The target is a bacterial zinc-dependent peptidase.

Target sequence: MRPQEPPSKLHIVSLGDTPEDAEERACSAVQSCFGMNCEILSPEPSPEFALDVSRDQYNSLEILDWLENRFPKPDQWILGITNVDLAIPVLTFVFGEARLGGPSAVISTFRLHEEFYGRSADTLVLLSRIEKEAIHEVGHMMGLTHCLDRNCVMYPSNSLSQTDVKSTKLCPECRSNLYS

Starting minibinder: MSLIEKLKEINLDAIEDGMPEPIEGIIKELKKQLKILEDIEKKQKSKAFRAEYMSELLREVIKELEEKQ

In silico complex, binder last:
Amino acid sequence: MRPQEPPSKLHIVSLGDTPEDAEERACSAVQSCFGMNCEILSPEPSPEFALDVSRDQYNSLEILDWLENRFPKPDQWILGITNVDLAIPVLTFVFGEARLGGPSAVISTFRLHEEFYGRSADTLVLLSRIEKEAIHEVGHMMGLTHCLDRNCVMYPSNSLSQTDVKSTKLCPECRSNLYS
Amino acid sequence: MSLIEKLKEINLDAIEDGMPEPIEGIIKELKKQLKILEDIEKKQKSKAFRAEYMSELLREVIKELEEKQ
């Protein structure tokens, strides 16, 4: 194994009911951004093992552990897409989580829907947000940290407005940092 | 980042007892949450980005608040 290169393949799996085309859009976005080949796996049940009943939210770290045990490495990374609301202790929620350097990440569509905010459904906006979150978390798996450039996909995704403003592209500095 | 900016990144609404009143109460609650996160992190096979970022941020905020006492 060459220690500086990520694997060339990413597996994408839905955990629970996810939006139509979510997996395909995440796949094409990651392929376009990073040049990774993607394979969409059969869906898995909602991640009830990670439910924190007191918060009605799901622990994203437990989901990462589950993905790693369910789809063991070493030469394949895994991105989960789930429809449930994610959190870690201290944070009200997270849009996603990733192992820095791989092998797993997860994103949630729960708060990416316009309906969550009381607005009419908008499939194009939803899929755009899914693309950006998928690229962002895979970027963390590739070793990238947060970027200060507001237009870079690695700019922090701490709110929906930050997600909507940034692009699906890495800035030149982040792109040069791949494989570092 | 300033202390105020760091505190804004810590979304304290998820803390079970709500936010405490005096600075000592804030420090106590942040230490409780840091301990929980550290215990979770010890069980993880590898580092998760947001969990590691938040534990480091909590340590910085706690230290700065303690220095203001």
């Amino acid at each position: 194994m060459r220690p500086q290169e990520p694997p060339s393949k990413l597996h994408i799996v839905s955990l629970g009911d996810t939006p139509e085309d979510a997996e395909e859009r995440a796949c094409s976005a990651v392929q376009s951004c990073f040049g990774m080949n993607c394979e969409i796996l059969s869906p898995e049940p909602s991640p009830e093992f990670a439910l924190d009943v007191s918060r009605d939210q799901y622990n994203s770290l437990e989901i990462l552990d589950w993905l790693e045990n369910r789809f063991p490495k070493p030469d394949q990374w895994i991105l989960g897409i789930t429809n449930v609301d994610l959190a870690i202790p201290v944070l009200t929620f997270v849009f996603g989580e990733a192992r820095l350097g791989g092998p797993s990440a997860v994103i949630s569509t729960f708060r990416l829907h316009e309906e969550f905010y009381g607005r009419s459904a908008d499939t194009l906006v939803l899929l755009s947000r899914i693309e950006k979150e998928a690229i962002h978390e895979v970027g963390h798996m590739m070793g990238l940290t947060h970027c200060l450039d507001r237009n870079c996909v690695m700019y922090p995704s701490n709110s929906l407005s930050q997600t909507d403003v940034k692009s699906t592209k890495l800035c030149p500095e982040c792109r040069s940092n791949l494989y570092s | 980042m300033s202390l105020i900016e760091k505190l804004k990144e810590i979304n304290l609404d998820a803390i079970e007892d709500g936010m405490p009143e005096p600075i000592e109460g804030i420090i106590k609650e942040l230490k409780k949450q840091l301990k929980i996160l550290e215990d979770i992190e010890k069980k993880q096979k590898s580092k998760a980005f947001r969990a590691e970022y938040m534990s480091e941020l909590l340590r910085e905020v706690i230290k700065e608040l303690e220095e203001k006492q």

All structures and binding effects here are computer predictions, not measurements.

Q: If N11→Y + I40→K go into the binder, is the predicted complex more or less stable?

A: Less stable than with the parent, the best design so far and here the starting one. Neither binder docks reliably, so contacts cannot explain these loop and helix 3 edits. The parent stays.

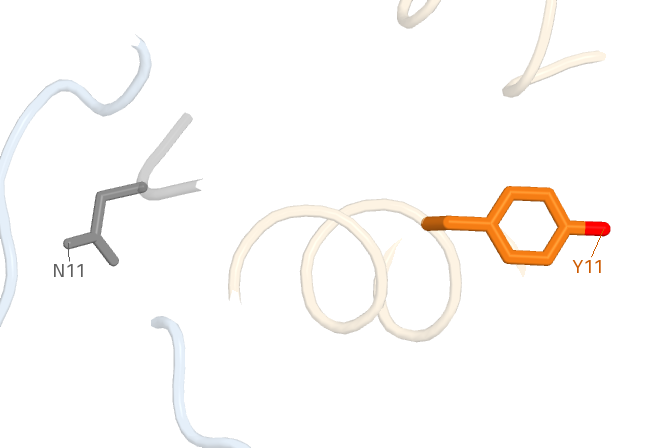
N11→Y, with the old binder overlaid on the new pose and no target residue nearby; close-ups show old side chains gray, new ones orange and target residues blue. Each close-up shows one of several predicted models, with close polar atoms joined by dashes; the discussion ignores those that don't recur across predictions.

Q: With K47→Y + L58→Y, is the binder expected to hold the target more firmly?

A: No, less firmly. These loop and helix 4 tyrosines leave the pose uncertain, offering no structural explanation. Both are dropped.

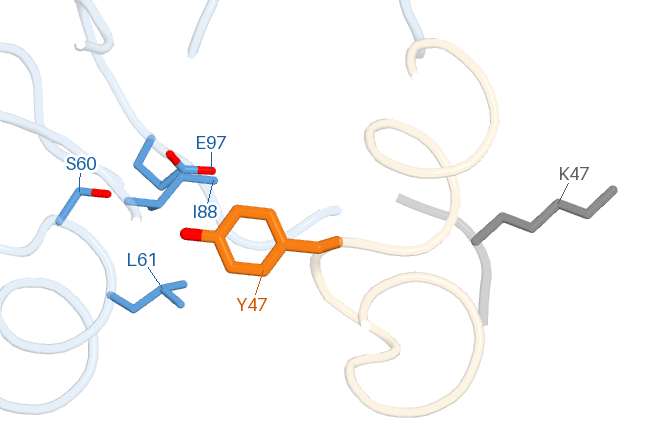
K47→Y near target S60, L61, I88 and E97, with the old binder overlaid on the new pose.

Q: Assume Q44→R + A51→V are introduced. Is binding predicted to drop?

A: No, it is predicted to rise, and a credible pose emerges. Binder loop residue R44 forms a salt bridge with target D65, and both R44 and helix 4's V51 rest against target L61. Charge pairing beside a hydrophobic contact plausibly settles the binder. This becomes the parent.

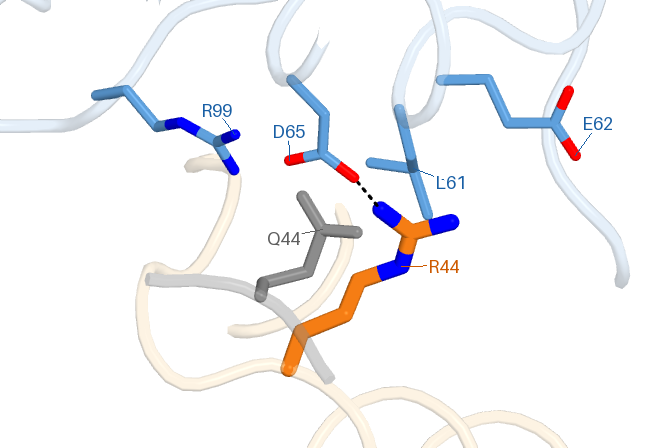
Q44→R beside target L61, E62, D65 and R99.

Q: Is the modelled binder improved by F49→H + Y53→L?

A: It appears not; predicted binding worsens sharply and the pose becomes unreliable. In the parent's helix 4, F49 lies against target L100, H140, T145 and H146 while its backbone hydrogen-bonds to E97 and A98. Binder Y53 only grazes H146. A smaller, more polar histidine may fill F49's site poorly. The parent stays.

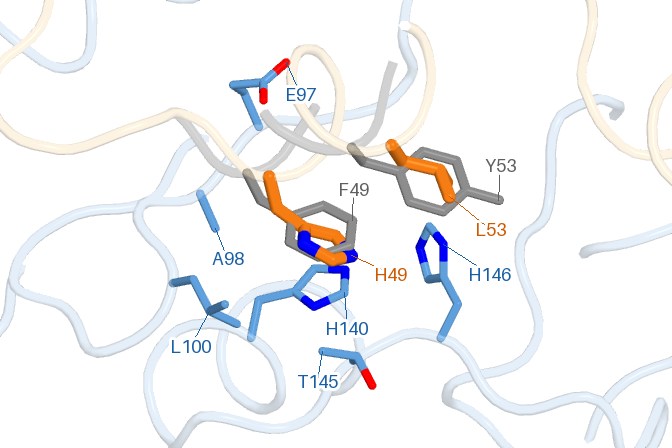
F49→H + Y53→L near target E97, A98, L100, H140, T145 and H146.

Q: How does I36→Y + F49→L + R50→A compare with the parent in predicted affinity?

A: It falls far short and is discarded. No dependable pose remains. The binder gives up F49's ring and neighbouring R50's salt bridges to target E97 and E137, while helix 3's I36, which touches target V90, grows bulkier. Any of these could contribute.

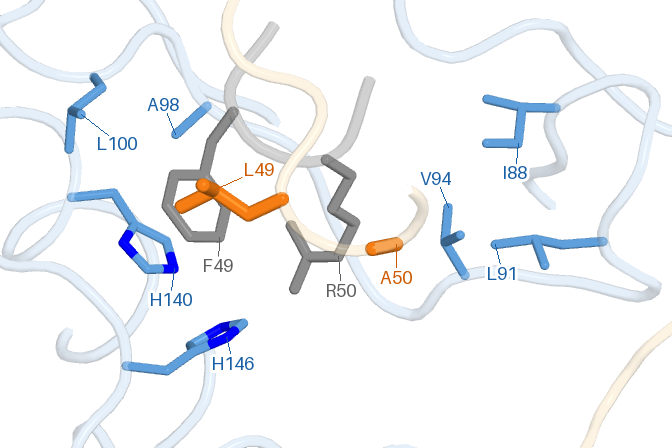
R50→A + F49→L near target I88, L91, V94, A98, L100, H140 and H146.

Q: If Q33→N + I36→G go in, is the modelled complex more or less stable?

A: About equally stable, so the parent stays. In binder helix 3, N33 keeps Q33's contact with target V90, but G36 hardly reaches it. New hydrogen bonds from binder E9 to target N158 and binder N11 to target T92 may compensate.

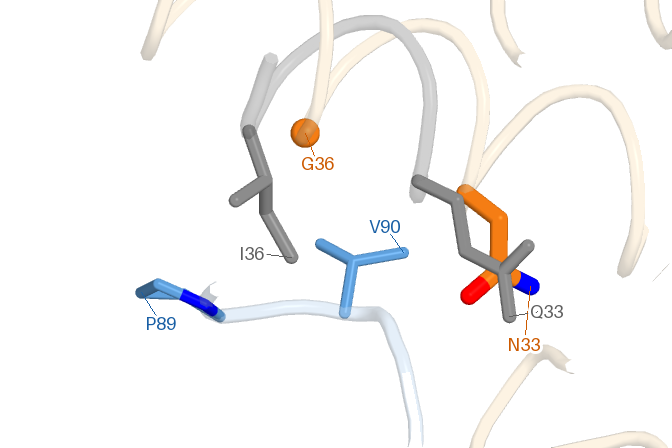
I36→G + Q33→N beside target P89 and V90.

Q: With S46→M + A48→G + F49→M + R50→H, is a firmer hold predicted?

A: No, a much weaker one, without a trustworthy pose. In the parent's loop, S46 hydrogen-bonds to target R99 and A48 touches target E97, just ahead of F49 and R50. Replacing F49 again accompanies a collapse, though never as a lone edit. None is kept.

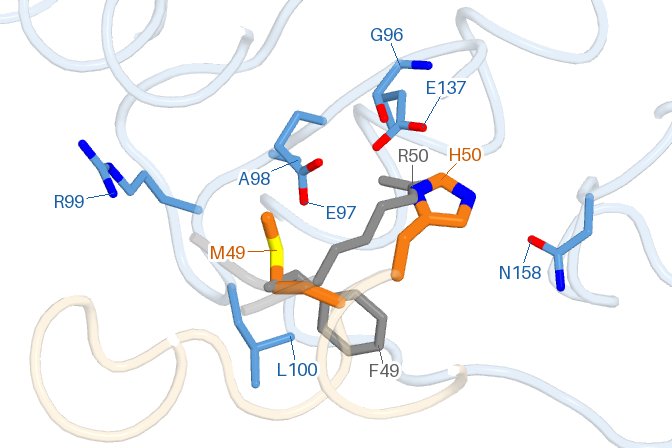
R50→H + F49→M near target G96, E97, A98, R99, L100, E137 and N158.

Q: Assume L37→E + S46→M + M54→F. Is binding predicted to drop?

A: Yes, steeply, and the docking turns uncertain. The parent, which stays, sets helix 3's L37 against target V90 and helix 4's M54 against target L91. A charge beside V90, crowding at L91 or a bulky methionine near target R99 could each be responsible.

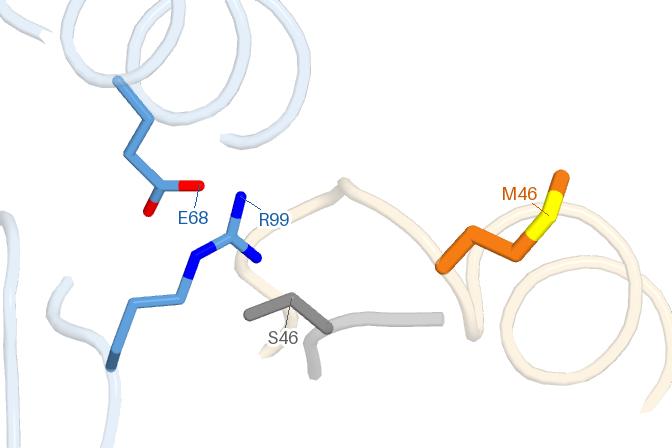
S46→M near target E68 and R99, with the variant overlaid on the earlier pose.

Q: Does E9→N + D13→L improve predicted binding?

A: It appears so, and both edits carry forward. Binder D13, in helix 2, has no lasting contact, whereas L13 nestles against target V90 and T92 and makes a backbone hydrogen bond with V90. Leucine probably suits this nonpolar spot better than a charge. In helix 1, E9's glancing contacts give way to N9's backbone bond to target N158. Binder N11 gains bonds to T92 and N158, and binder L12 meets V90.

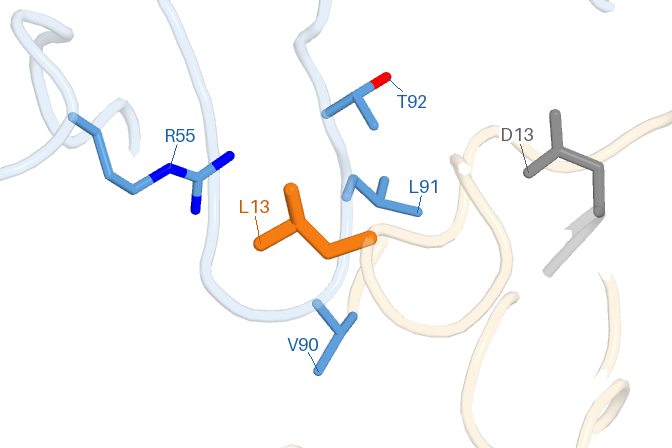
D13→L near target R55, V90, L91 and T92, with the old binder overlaid on the new pose.

Q: How does L12→K + L13→Q compare in expected affinity?

A: It falls short of the parent and is dropped. Both leucines lean on target V90; their polar replacements make no persistent contact. The binder shifts, picking up contacts elsewhere but losing the N9 and N11 bonds to target N158 and T92. The leucines seem to hold this segment in place.

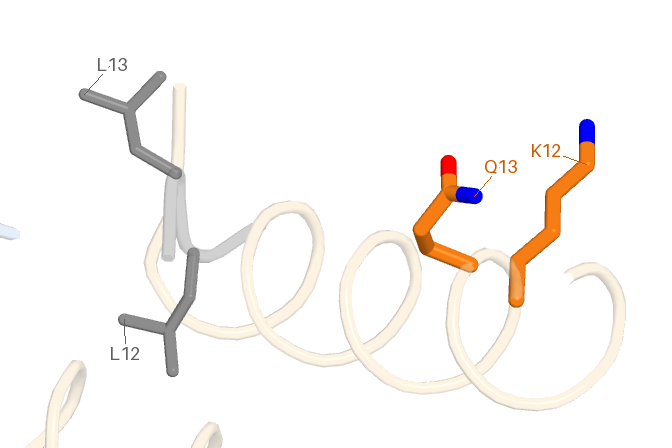
L13→Q + L12→K, with the old binder overlaid on the new pose and no target residue nearby.

Q: With S46→G + A48→F + R50→N, is the computed complex more or less stable?

A: More stable, making this the parent. Binder A48 touches only target E97, while F48 spreads across target L61, L64 and R99, plausibly burying more hydrophobic surface. Binder N50 gives up arginine's salt bridges but hydrogen-bonds to target G96 and E97. G46 loses serine's bonds to R99, while the backbones of binder K45 and K47 gain bonds to target R99 and L100.

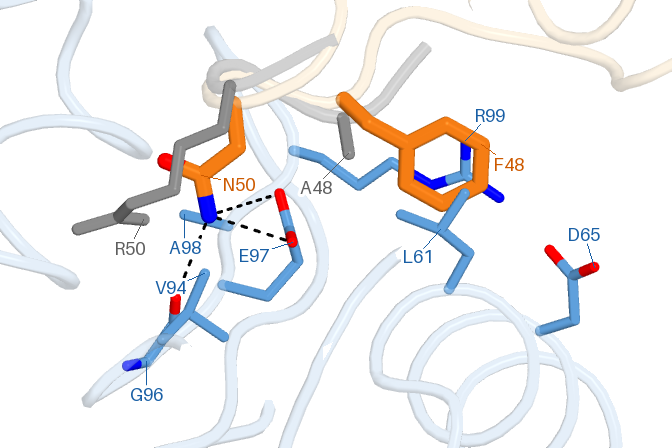
R50→N + A48→F near target L61, D65, V94, G96, E97, A98 and R99.

Q: With E16→V + L37→S + F48→W, is the binder expected to grip more firmly?

A: No, far less firmly, and its placement becomes unreliable. The parent, which stays, rests helix 2's E16 on target T92. Tryptophan may be too large for F48's site, or serine too small and polar to replace L37 against target V90.

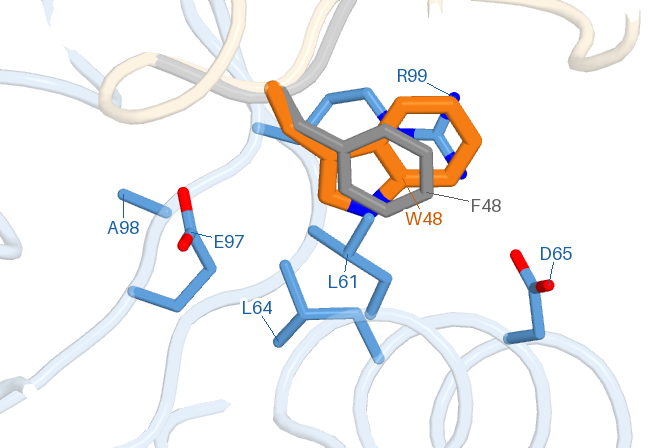
F48→W near target L61, L64, D65, E97, A98 and R99.

Q: Assume N11→Q + L12→V + I40→L + N50→G. Is binding predicted to drop?

A: Yes, greatly, so the parent stays. Binder N11 hydrogen-bonds to target T92 and N158 and touches F93, but the longer Q11 merely brushes them. V12 loosens contact with target V90, L40 keeps target P89 but loses L61, and G50 retains only a backbone bond to target E97. Side-chain length and shape seem to matter here.

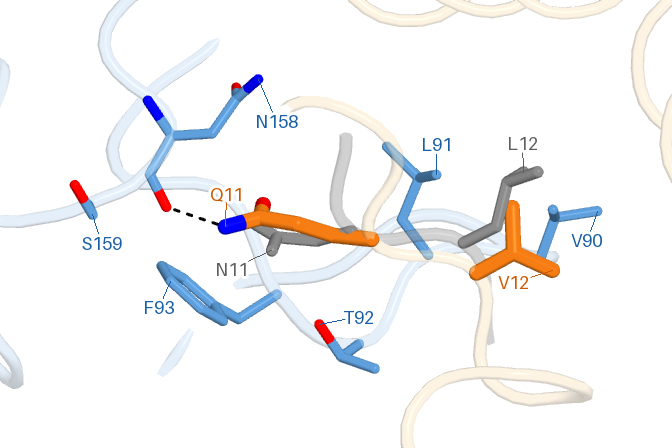
N11→Q + L12→V near target V90, L91, T92, F93, N158 and S159.

Q: Is the modelled binder improved by M19→L + P22→T + K47→R?

A: It appears so, and this becomes the parent. Binder loop positions 19 and 22 have no stable target contact before or after. R47 lies against target L100, where K47 has a backbone hydrogen bond. That exchange does not clearly explain the gain.

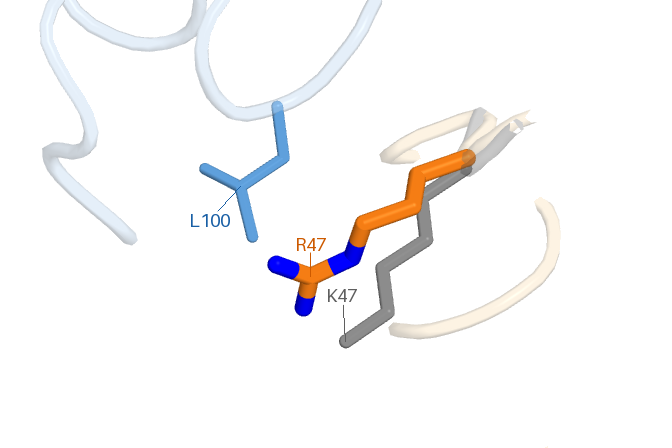
K47→R beside target L100.

Q: How does N9→A + E52→S compare in predicted affinity?

A: It closely matches the parent, which stays. Binder N9 now only skims target N158, and A9 bonds to it through the backbone, which needs no particular side chain. In helix 4, S52 loses E52's faint contact with target L100. Binder R47 trades its packing on L100 for a backbone bond.

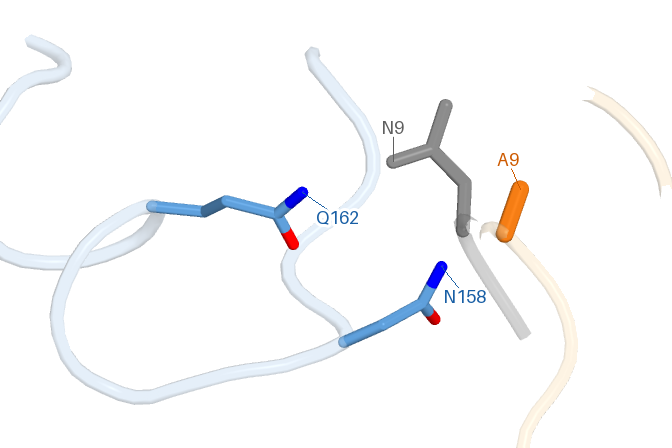
N9→A near target N158 and Q162.

Q: If F48→S + N50→R go in, is the predicted complex more or less stable?

A: Less stable, so both are dropped. Binder R50 restores salt bridges to target E97 and E137, and S48 hydrogen-bonds to E97, but the ring covering target L61, L64 and R99 is gone. The polar gains apparently cannot repay that loss.

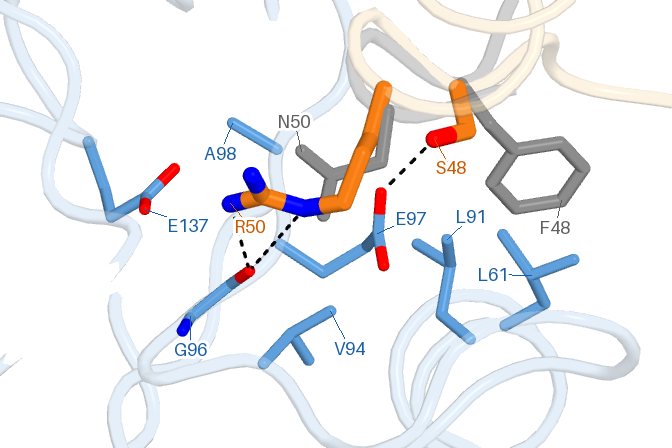
N50→R + F48→S near target L61, L91, V94, G96, E97, A98 and E137.

Q: With I10→T + D17→Q + E56→D + V61→A, is a firmer hold predicted?

A: Yes, firmer, and the edits are kept. Binder loop position 10 just grazes target N158 either way, and the helical positions 17, 56 and 61 make no sustained contact. Binder N11 gains a bond to target F93's backbone and packing against N158, so the benefit may be indirect.

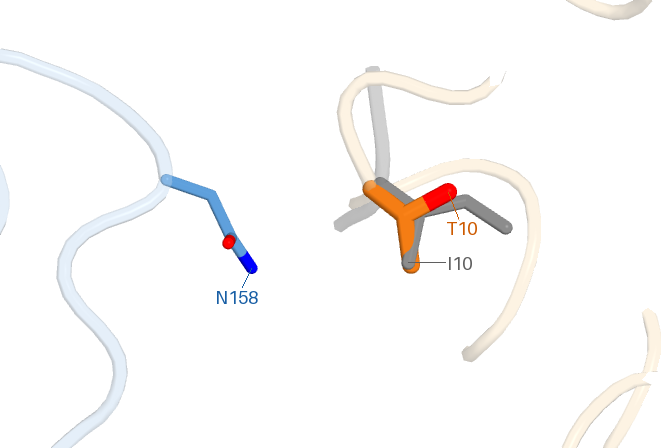
I10→T beside target N158.

This is the best design overall, predicted to bind far better than the start: MSLIEKLKNTNLLAIEQGLPETIEGIIKELKKQLKILEDIEKKRKGRFFNVEYMSDLLREAIKELEEKQ

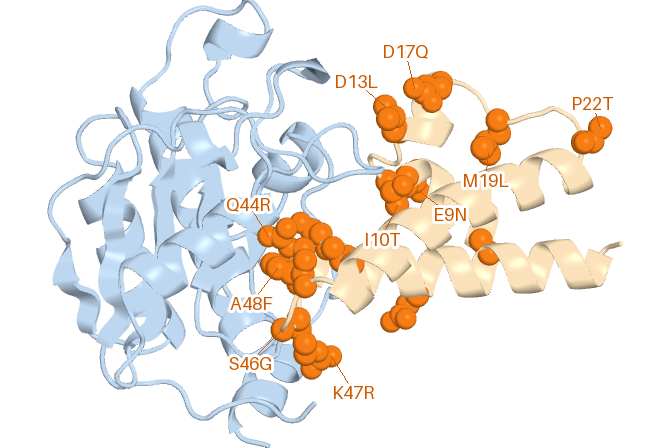
The whole final complex, with the target pale blue, the binder pale orange and side chains differing from the start as orange spheres.

Because edits always come in groups, individual preferences are inferences. The predictions favor phenylalanine at binder 48, over target L61, L64 and R99, and at 49, against target H140, T145 and H146. Beside them, they favor a hydrogen-bonding N50 at target G96 and E97, a positive R44 opposite target D65, and a compact hydrophobic V51 on target L61.

Around target P89 to L91, they favor nonpolar binder residues: L12, L13, L37, I40 and M54. Binder N11 supplies a short polar side chain and backbone bonds amid target T92, F93 and N158. Binder positions 9, 33, 36 and 52 appear to tolerate smaller residues.

The predictions argue against replacing F49, putting serine or tryptophan at 48, methionine at 46, lengthening N11, or making the leucines facing target V90 polar or charged. They also discourage trading the aromatic contact at 48 for salt bridges.